A minibinder for cytosolic iron-sulfur assembly component 2A

The target, cytosolic iron-sulfur assembly component 2A, belongs to the cell machinery that supplies iron-sulfur clusters to proteins. Its binding site sets a mixed chemical problem. Greasy helix residues (L102, L105, I136, A149, L155, I158) sit beside charged ones (E58, R145, E157) and polar ones (H96, S98, N152, N154). A binder must cover the grease without stranding the charges. The starting design, an 86-residue helical minibinder, lays its helix 2 along the middle of this site, with helix 1 near target H96 and C97. Structures and binding changes alike come from a computational model that scores predicted interfaces; none is measured.

Target sequence: MLSLGLLWRALAGGGHEKKEEKGKEDEEKKPPRSRARAMEQERALEVYDIIRTIRDPEKPNTLEELDVVTESCVEVHETSEDEYLVTIRFTPTVPHCSLATLIGLCLRIKLQRCLPFKHKLEIFISEGAHSIEEDINKQINDKERVAAAMENPNLREIVEQCVLEPD
Starting design: GGGDEDDYEFLQEIADLFEEFFRQNGYNDYFLIAEIMAVVLNYFKKNGGRITLEDVRELFREYYDDPELREFLEDFMDYIERKINQ

Each design below edits the working design, meaning the best one so far. Try to guess each answer before reading on.

1. Binder F31, on helix 2, lies in a largely greasy pocket, touching target T101, L105, Q139, I140, R145, V146 and A149. What does F31L do, swapping a flat ring for a smaller branched chain? Prediction: the edit is predicted to improve binding, and F31L becomes the working design. L31 keeps L105, Q139, R145, V146 and A149, and its backbone now H-bonds to target Q139. A likely reason is that leucine stays greasy while fitting the pocket with less bulk.

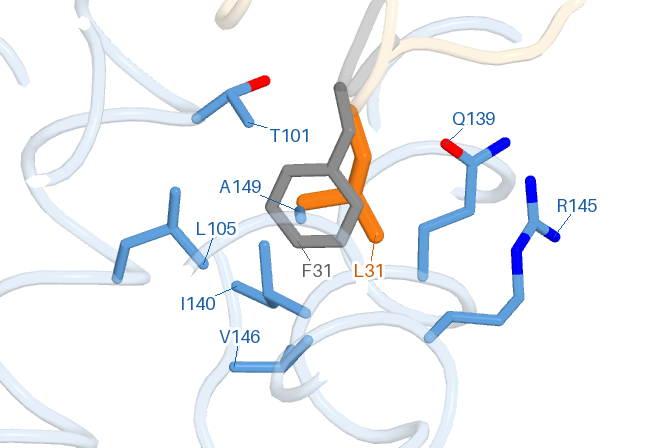
F31L in close-up, with target T101, L105, Q139, I140, R145, V146 and A149; old side chain gray, new one orange, target residues blue. These views use one predicted model apiece and draw its polar contacts as dashes; the text follows the consensus of the predictions, so the two can differ.

2. Binder K45, also on helix 2, uses its side chain to H-bond to the backbone of target P57. Does K45L, which trades charge for grease, help or hurt? Prediction: binding is predicted to stay about the same, so the working design stands. L45 loses the H-bond and makes only light contact with target P57 and I158. Perhaps the small greasy contact offsets the lost polar one.

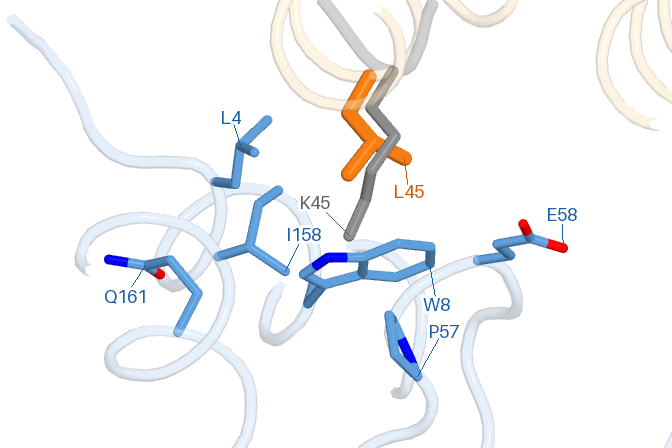
K45L in close-up, with target L4, W8, P57, E58, I158 and Q161.

3. On helix 1, binder Y8 touches target E58 and H-bonds to it. What follows from Y8W, a larger aromatic in the same place? Prediction: almost nothing; the edit is predicted to leave binding level, and it is not carried forward. W8 touches target E58 and K59 but no longer H-bonds to E58. The wider contact may make up for the missing bond.

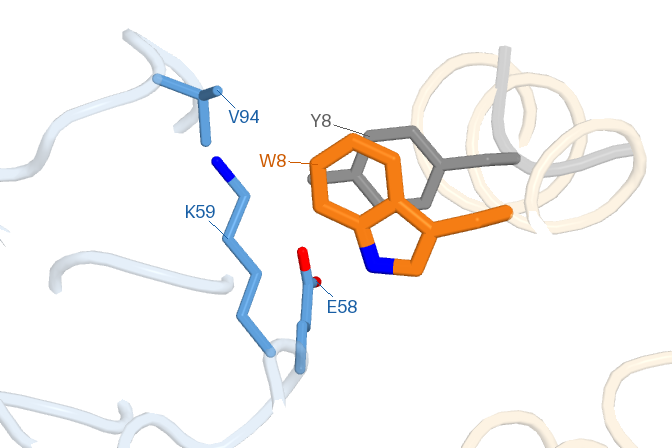
Y8W in close-up, with target E58, K59 and V94.

4. Now two edits arrive together, Q12Y/N42A. Binder Q12, on helix 1, lightly touches target V94 and H96. Binder N42, on helix 2, H-bonds through its side chain to the backbone of target N154 and rests against E157 and I158. How does the pair fare? Prediction: this design is predicted to bind more weakly, and the working design is kept. Y12 gains an H-bond to target E58, while A42 keeps only faint contact with N154 and I158. The loss at position 42 is a plausible cause, since alanine is small and has no polar group to offer, but the pair doesn't separate the two edits.

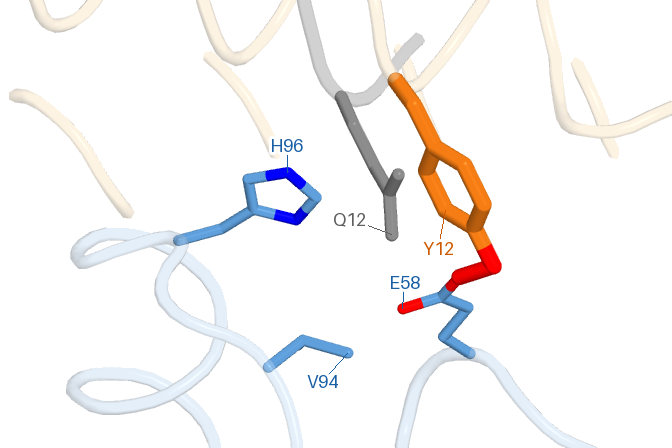
Q12Y in close-up, with target E58, V94 and H96.

5. Binder Y63, on helix 3, brushes target N152 and N154 at the edge of the interface. Can the much smaller, polar side chain of Y63N serve there? Prediction: it is predicted to bind about as well as before, with no change to the working design. N63 H-bonds to target N154, which may compensate for the lost ring.

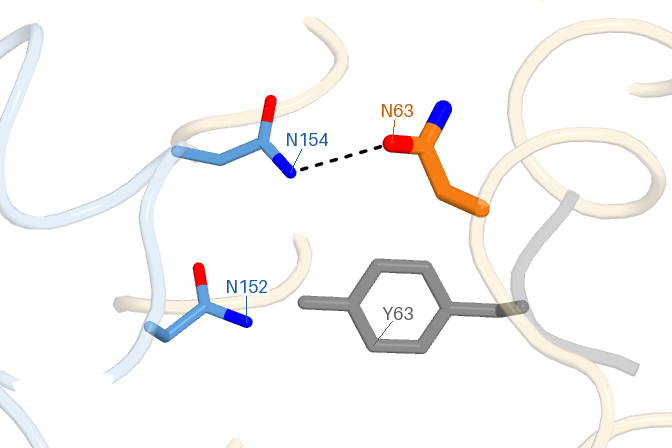
Y63N in close-up, with target N152 and N154.

6. Consider N28K/E35Q. Binder N28, in the loop before helix 2, H-bonds to target Q139 through its backbone. Binder E35, on helix 2, touches target A149 and N152 and H-bonds to N152. Does adding one positive charge and removing one negative charge matter? Prediction: the pair is predicted to make no real difference, and the working design remains. K28 keeps the backbone H-bond; Q35 keeps A149 and N152 and adds L155, though its H-bond goes. The main contacts survive, which fits the flat result.

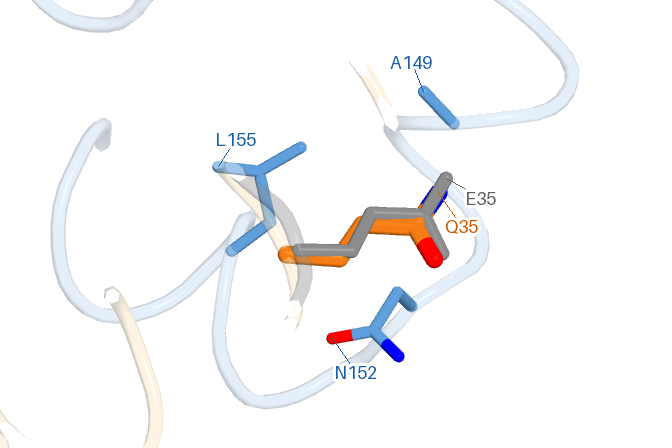
E35Q in close-up, with target A149, N152 and L155.

7. Binder M37, on helix 2, only grazes target S98, with the acidic E58 and polar H96 nearby. What does M37R do with that space? Prediction: the edit is predicted to bind more tightly, and M37R joins F31L in the working design. R37 forms a salt bridge with target E58, H-bonds to H96 and S98, and lies against both. A positive charge facing a negative one probably explains the gain.

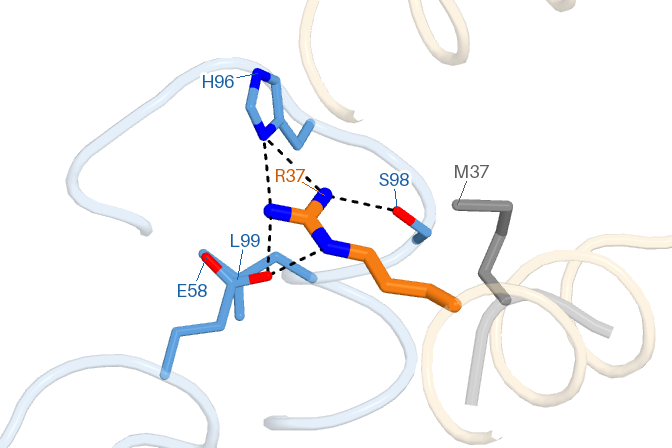
M37R in close-up, with target E58, H96, S98 and L99.

8. Take D16Y/E35G. Binder D16, on helix 1, H-bonds to target H96, while E35 touches N152 and H-bonds to it. Does a ring at one site pay for a missing side chain at the other? Prediction: the combination is predicted to impair binding, so neither edit is kept. Y16 has only slight contact with target H96, and G35 has little with N152 and L155. Both H-bonds are gone, which may explain the loss, though the share of each edit is unknown.

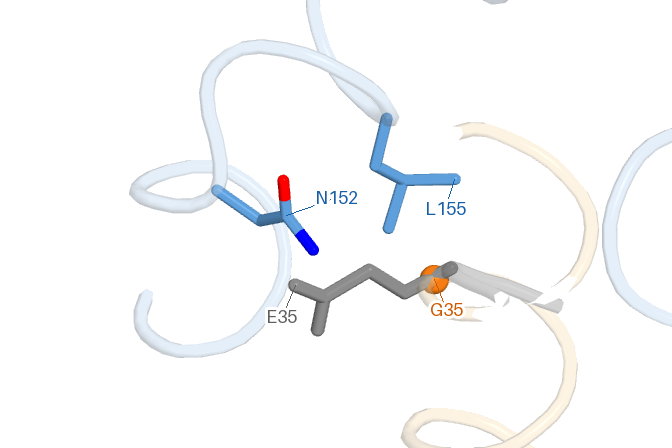
E35G in close-up, with target N152 and L155.

9. Binder E19, on helix 1, touches target H96 and C97, and its side chain H-bonds to S98 and to the backbone of C97 and S98. E19D keeps the charge but shortens the chain. Is the charge enough? Prediction: no; the edit is predicted to weaken binding, and E19 stays. D19 holds H96, C97 and the H-bond to the C97 backbone, but loses those to S98. Binder R37 also loses its H-bonds to target H96 and S98. The shorter acid probably can't reach as far.

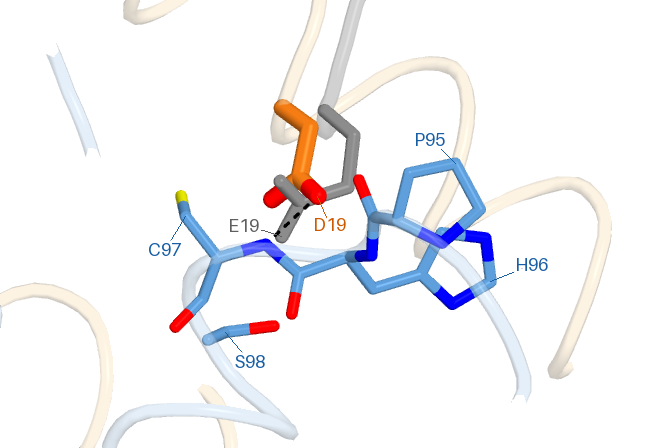
E19D in close-up, with target P95, H96, C97 and S98.

10. The next pair is L31H/N42F. Binder L31 touches target L105, Q139, R145 and A149, with a backbone H-bond to Q139; N42 H-bonds to the N154 backbone and touches E157 and I158. What if the greasy site turns polar and the polar site greasy? Prediction: binding is predicted to hold steady, and the working design is unchanged. H31 touches T101, L105, R145 and A149 without the H-bond to Q139. F42 covers N154, E157 and I158, but binder K46 loses its salt bridge with target E157. Gains and losses may cancel, and neither edit can be judged alone.

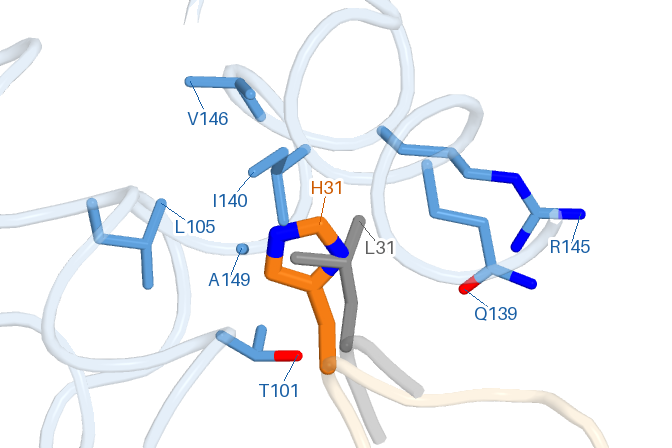
L31H in close-up, with target T101, L105, Q139, I140, R145, V146 and A149.

11. Binder A38 is a small residue on helix 2, set against target L155 and I158. What happens with A38E, which is both larger and negatively charged? Prediction: the edit is predicted to impair binding severely, and A38 is retained. The model no longer places this binder on the target with any confidence, so no new contacts can be read. The likely reason is that a bulky charge is forced against greasy side chains.

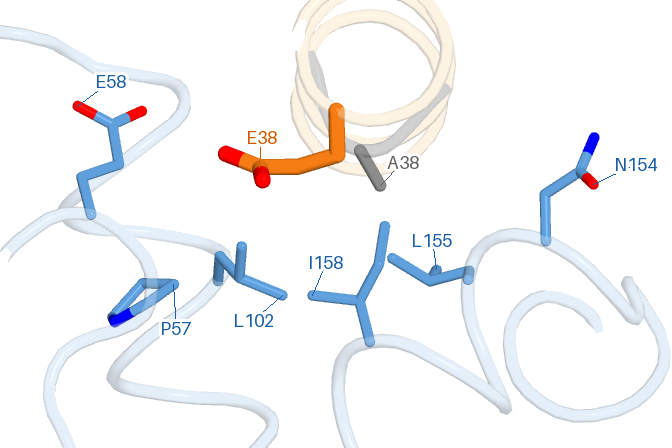
A38E in close-up, with target P57, E58, L102, N154, L155 and I158.

12. Here the edits are L32V/R37Y. Binder L32, on helix 2, has no steady contact with the target. R37 has its salt bridge with E58, its H-bonds to H96 and S98, and contact with both. What comes of trading that charge for a ring? Prediction: the pair is predicted to improve binding, and both edits enter the working design. Y37 H-bonds to target E58 and covers H96, S98 and L102; V32 lightly meets L11. Tyrosine may suit a site that is part polar and part greasy, but this pair alone can't divide the credit.

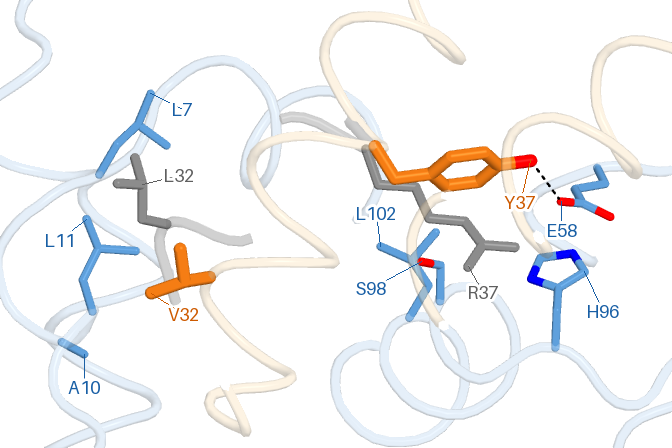
R37Y and L32V in close-up, the old binder laid onto the new pose, with target L7, A10, L11, E58, H96, S98 and L102.

13. D16S/Y37R returns arginine to position 37 and changes helix 1 as well. Binder D16 now only skims target H96, and Y37 has the contacts just described. Does the salt bridge repay the lost ring? Prediction: this design is predicted to bind more weakly, leaving the working design in place. S16 H-bonds to H96. R37 regains its salt bridge with E58 and its H-bonds to H96 and S98, and touches L99 and L102 too. The contacts look richer, so they don't explain the loss.

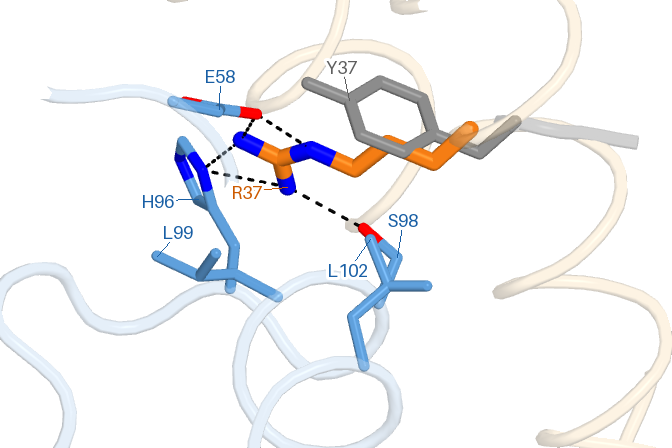
Y37R in close-up, with target E58, H96, S98, L99 and L102.

14. E35Q now stands alone. Binder E35 currently touches target L7, N152 and L155. Does its negative charge matter? Prediction: apparently not; binding is predicted to be about equal, and E35 stays. Q35 touches A149, N152 and L155 and H-bonds to N152, giving up L7. Glutamine is similar in size and still polar, which probably accounts for the even result.

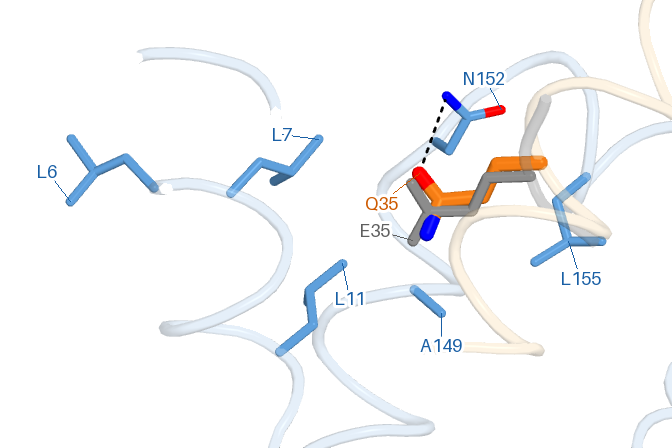
E35Q in close-up, with target L6, L7, L11, A149, N152 and L155.

15. Q12Y/E35Q pairs that edit with a ring on helix 1, where binder Q12 just reaches target V94. E35 touches L7, N152 and L155. Does the ring add anything? Prediction: the pair is predicted to change binding very little, and isn't adopted. Y12 makes firmer contact with V94, and Q35 again H-bonds to N152. A ring at the rim of the interface may simply have little to cover.

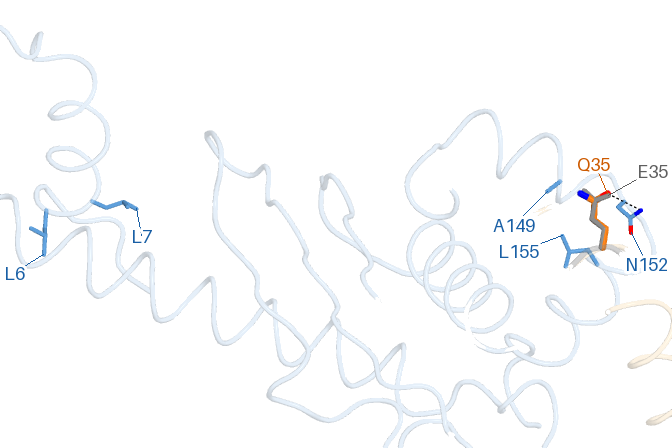
E35Q in close-up, with target L6, L7, A149, N152 and L155.

16. In E35Q/Y37R, binder E35 starts from L7, N152 and L155, and Y37 from its H-bond to E58 and its contact with H96, S98 and L102. Which way does the balance tip? Prediction: the pair is predicted to bind more weakly, so the working design holds its place. Q35 H-bonds to N152; R37 regains the E58 salt bridge and the H-bonds to H96 and S98. Since E35Q alone is neutral in this same background, Y37R is the likelier cause, perhaps through the loss of the aromatic ring.

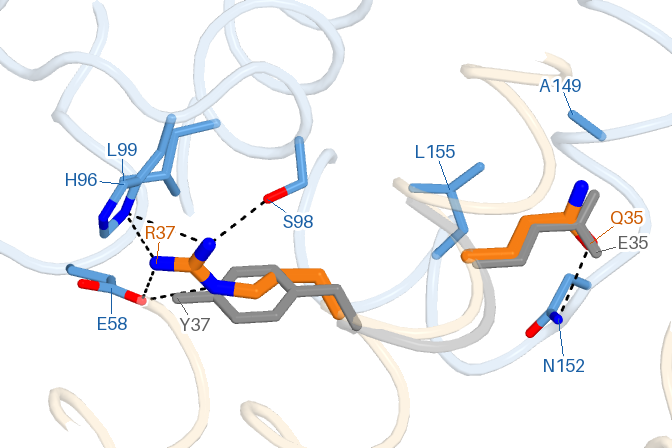
Y37R and E35Q in close-up, with target E58, H96, S98, L99, A149, N152 and L155.

17. E19D/Y37R shortens the helix 1 acid and replaces the ring. Binder E19 touches target C97 and H-bonds to its backbone; Y37 is as before. Can the two edits support each other? Prediction: together they are predicted to impair binding, and neither is carried forward. D19 keeps the H-bond to the C97 backbone but shifts its contact to H96, while R37 remakes its salt bridge with E58. The contacts alone don't settle the reason.

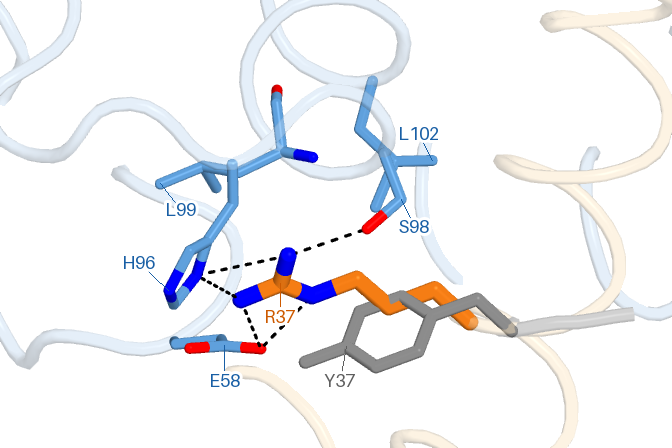
Y37R in close-up, with target E58, H96, S98, L99 and L102.

18. N28K returns, this time by itself. Binder N28 gives target Q139 a backbone H-bond. Does a long, charged side chain disturb it? Prediction: the edit is predicted to have no clear effect, and N28 remains. K28 makes the same H-bond, as might be expected when the backbone, not the side chain, does the work.

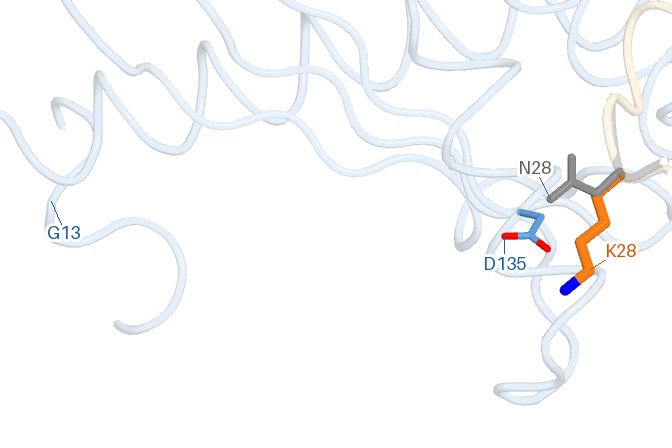
N28K in close-up, with target G13 and D135.

The best design overall is therefore the one carrying F31L, L32V and M37Y relative to the start. It is predicted to bind far more tightly than the starting design, and its modelled interface is confident.

Final design: GGGDEDDYEFLQEIADLFEEFFRQNGYNDYLVIAEIYAVVLNYFKKNGGRITLEDVRELFREYYDDPELREFLEDFMDYIERKINQ

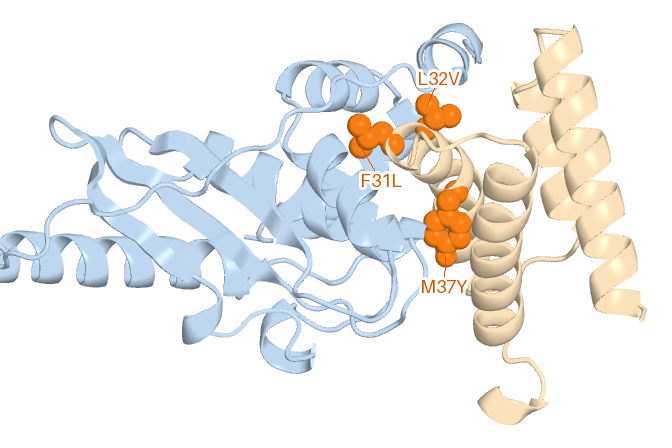
The whole final complex, target pale blue and binder pale orange, with the side chains that differ from the start as orange spheres.

What does this target want from a binder? The predictions favor a helix 2 that is greasy where it meets grease and polar at its edges. At position 31, leucine is favored over phenylalanine against target L105 and A149; histidine was tried only alongside N42F, so its own effect is unclear. Position 38 should stay small and uncharged, because glutamate there is predicted to be the most damaging edit of all. Position 37 wants a side chain that reaches target E58 and also covers H96 and S98. Arginine is predicted to beat methionine, and tyrosine appears better still, though every comparison of the two includes a second edit.

On helix 1, position 19 favors glutamate, whose length seems to matter as well as its charge. Position 42 seems to need a side chain with some substance: the design with alanine is predicted to weaken and the one with phenylalanine to hold, but both carry other edits. Position 35 accepts glutamate or glutamine, while glycine is suspect. Positions 8, 28, 45 and 63 tolerate the swaps tried, so they offer room for change more than a route to a predicted gain. Binder Y30, D29 and K46 also make sizeable contacts, with target I136, R145 and E157 among others, but they were never edited, so their importance remains an open question. Above all, the predictions advise against putting charge on grease, shortening a side chain that reaches a polar partner, or trusting a longer list of contacts to mean a better predicted result.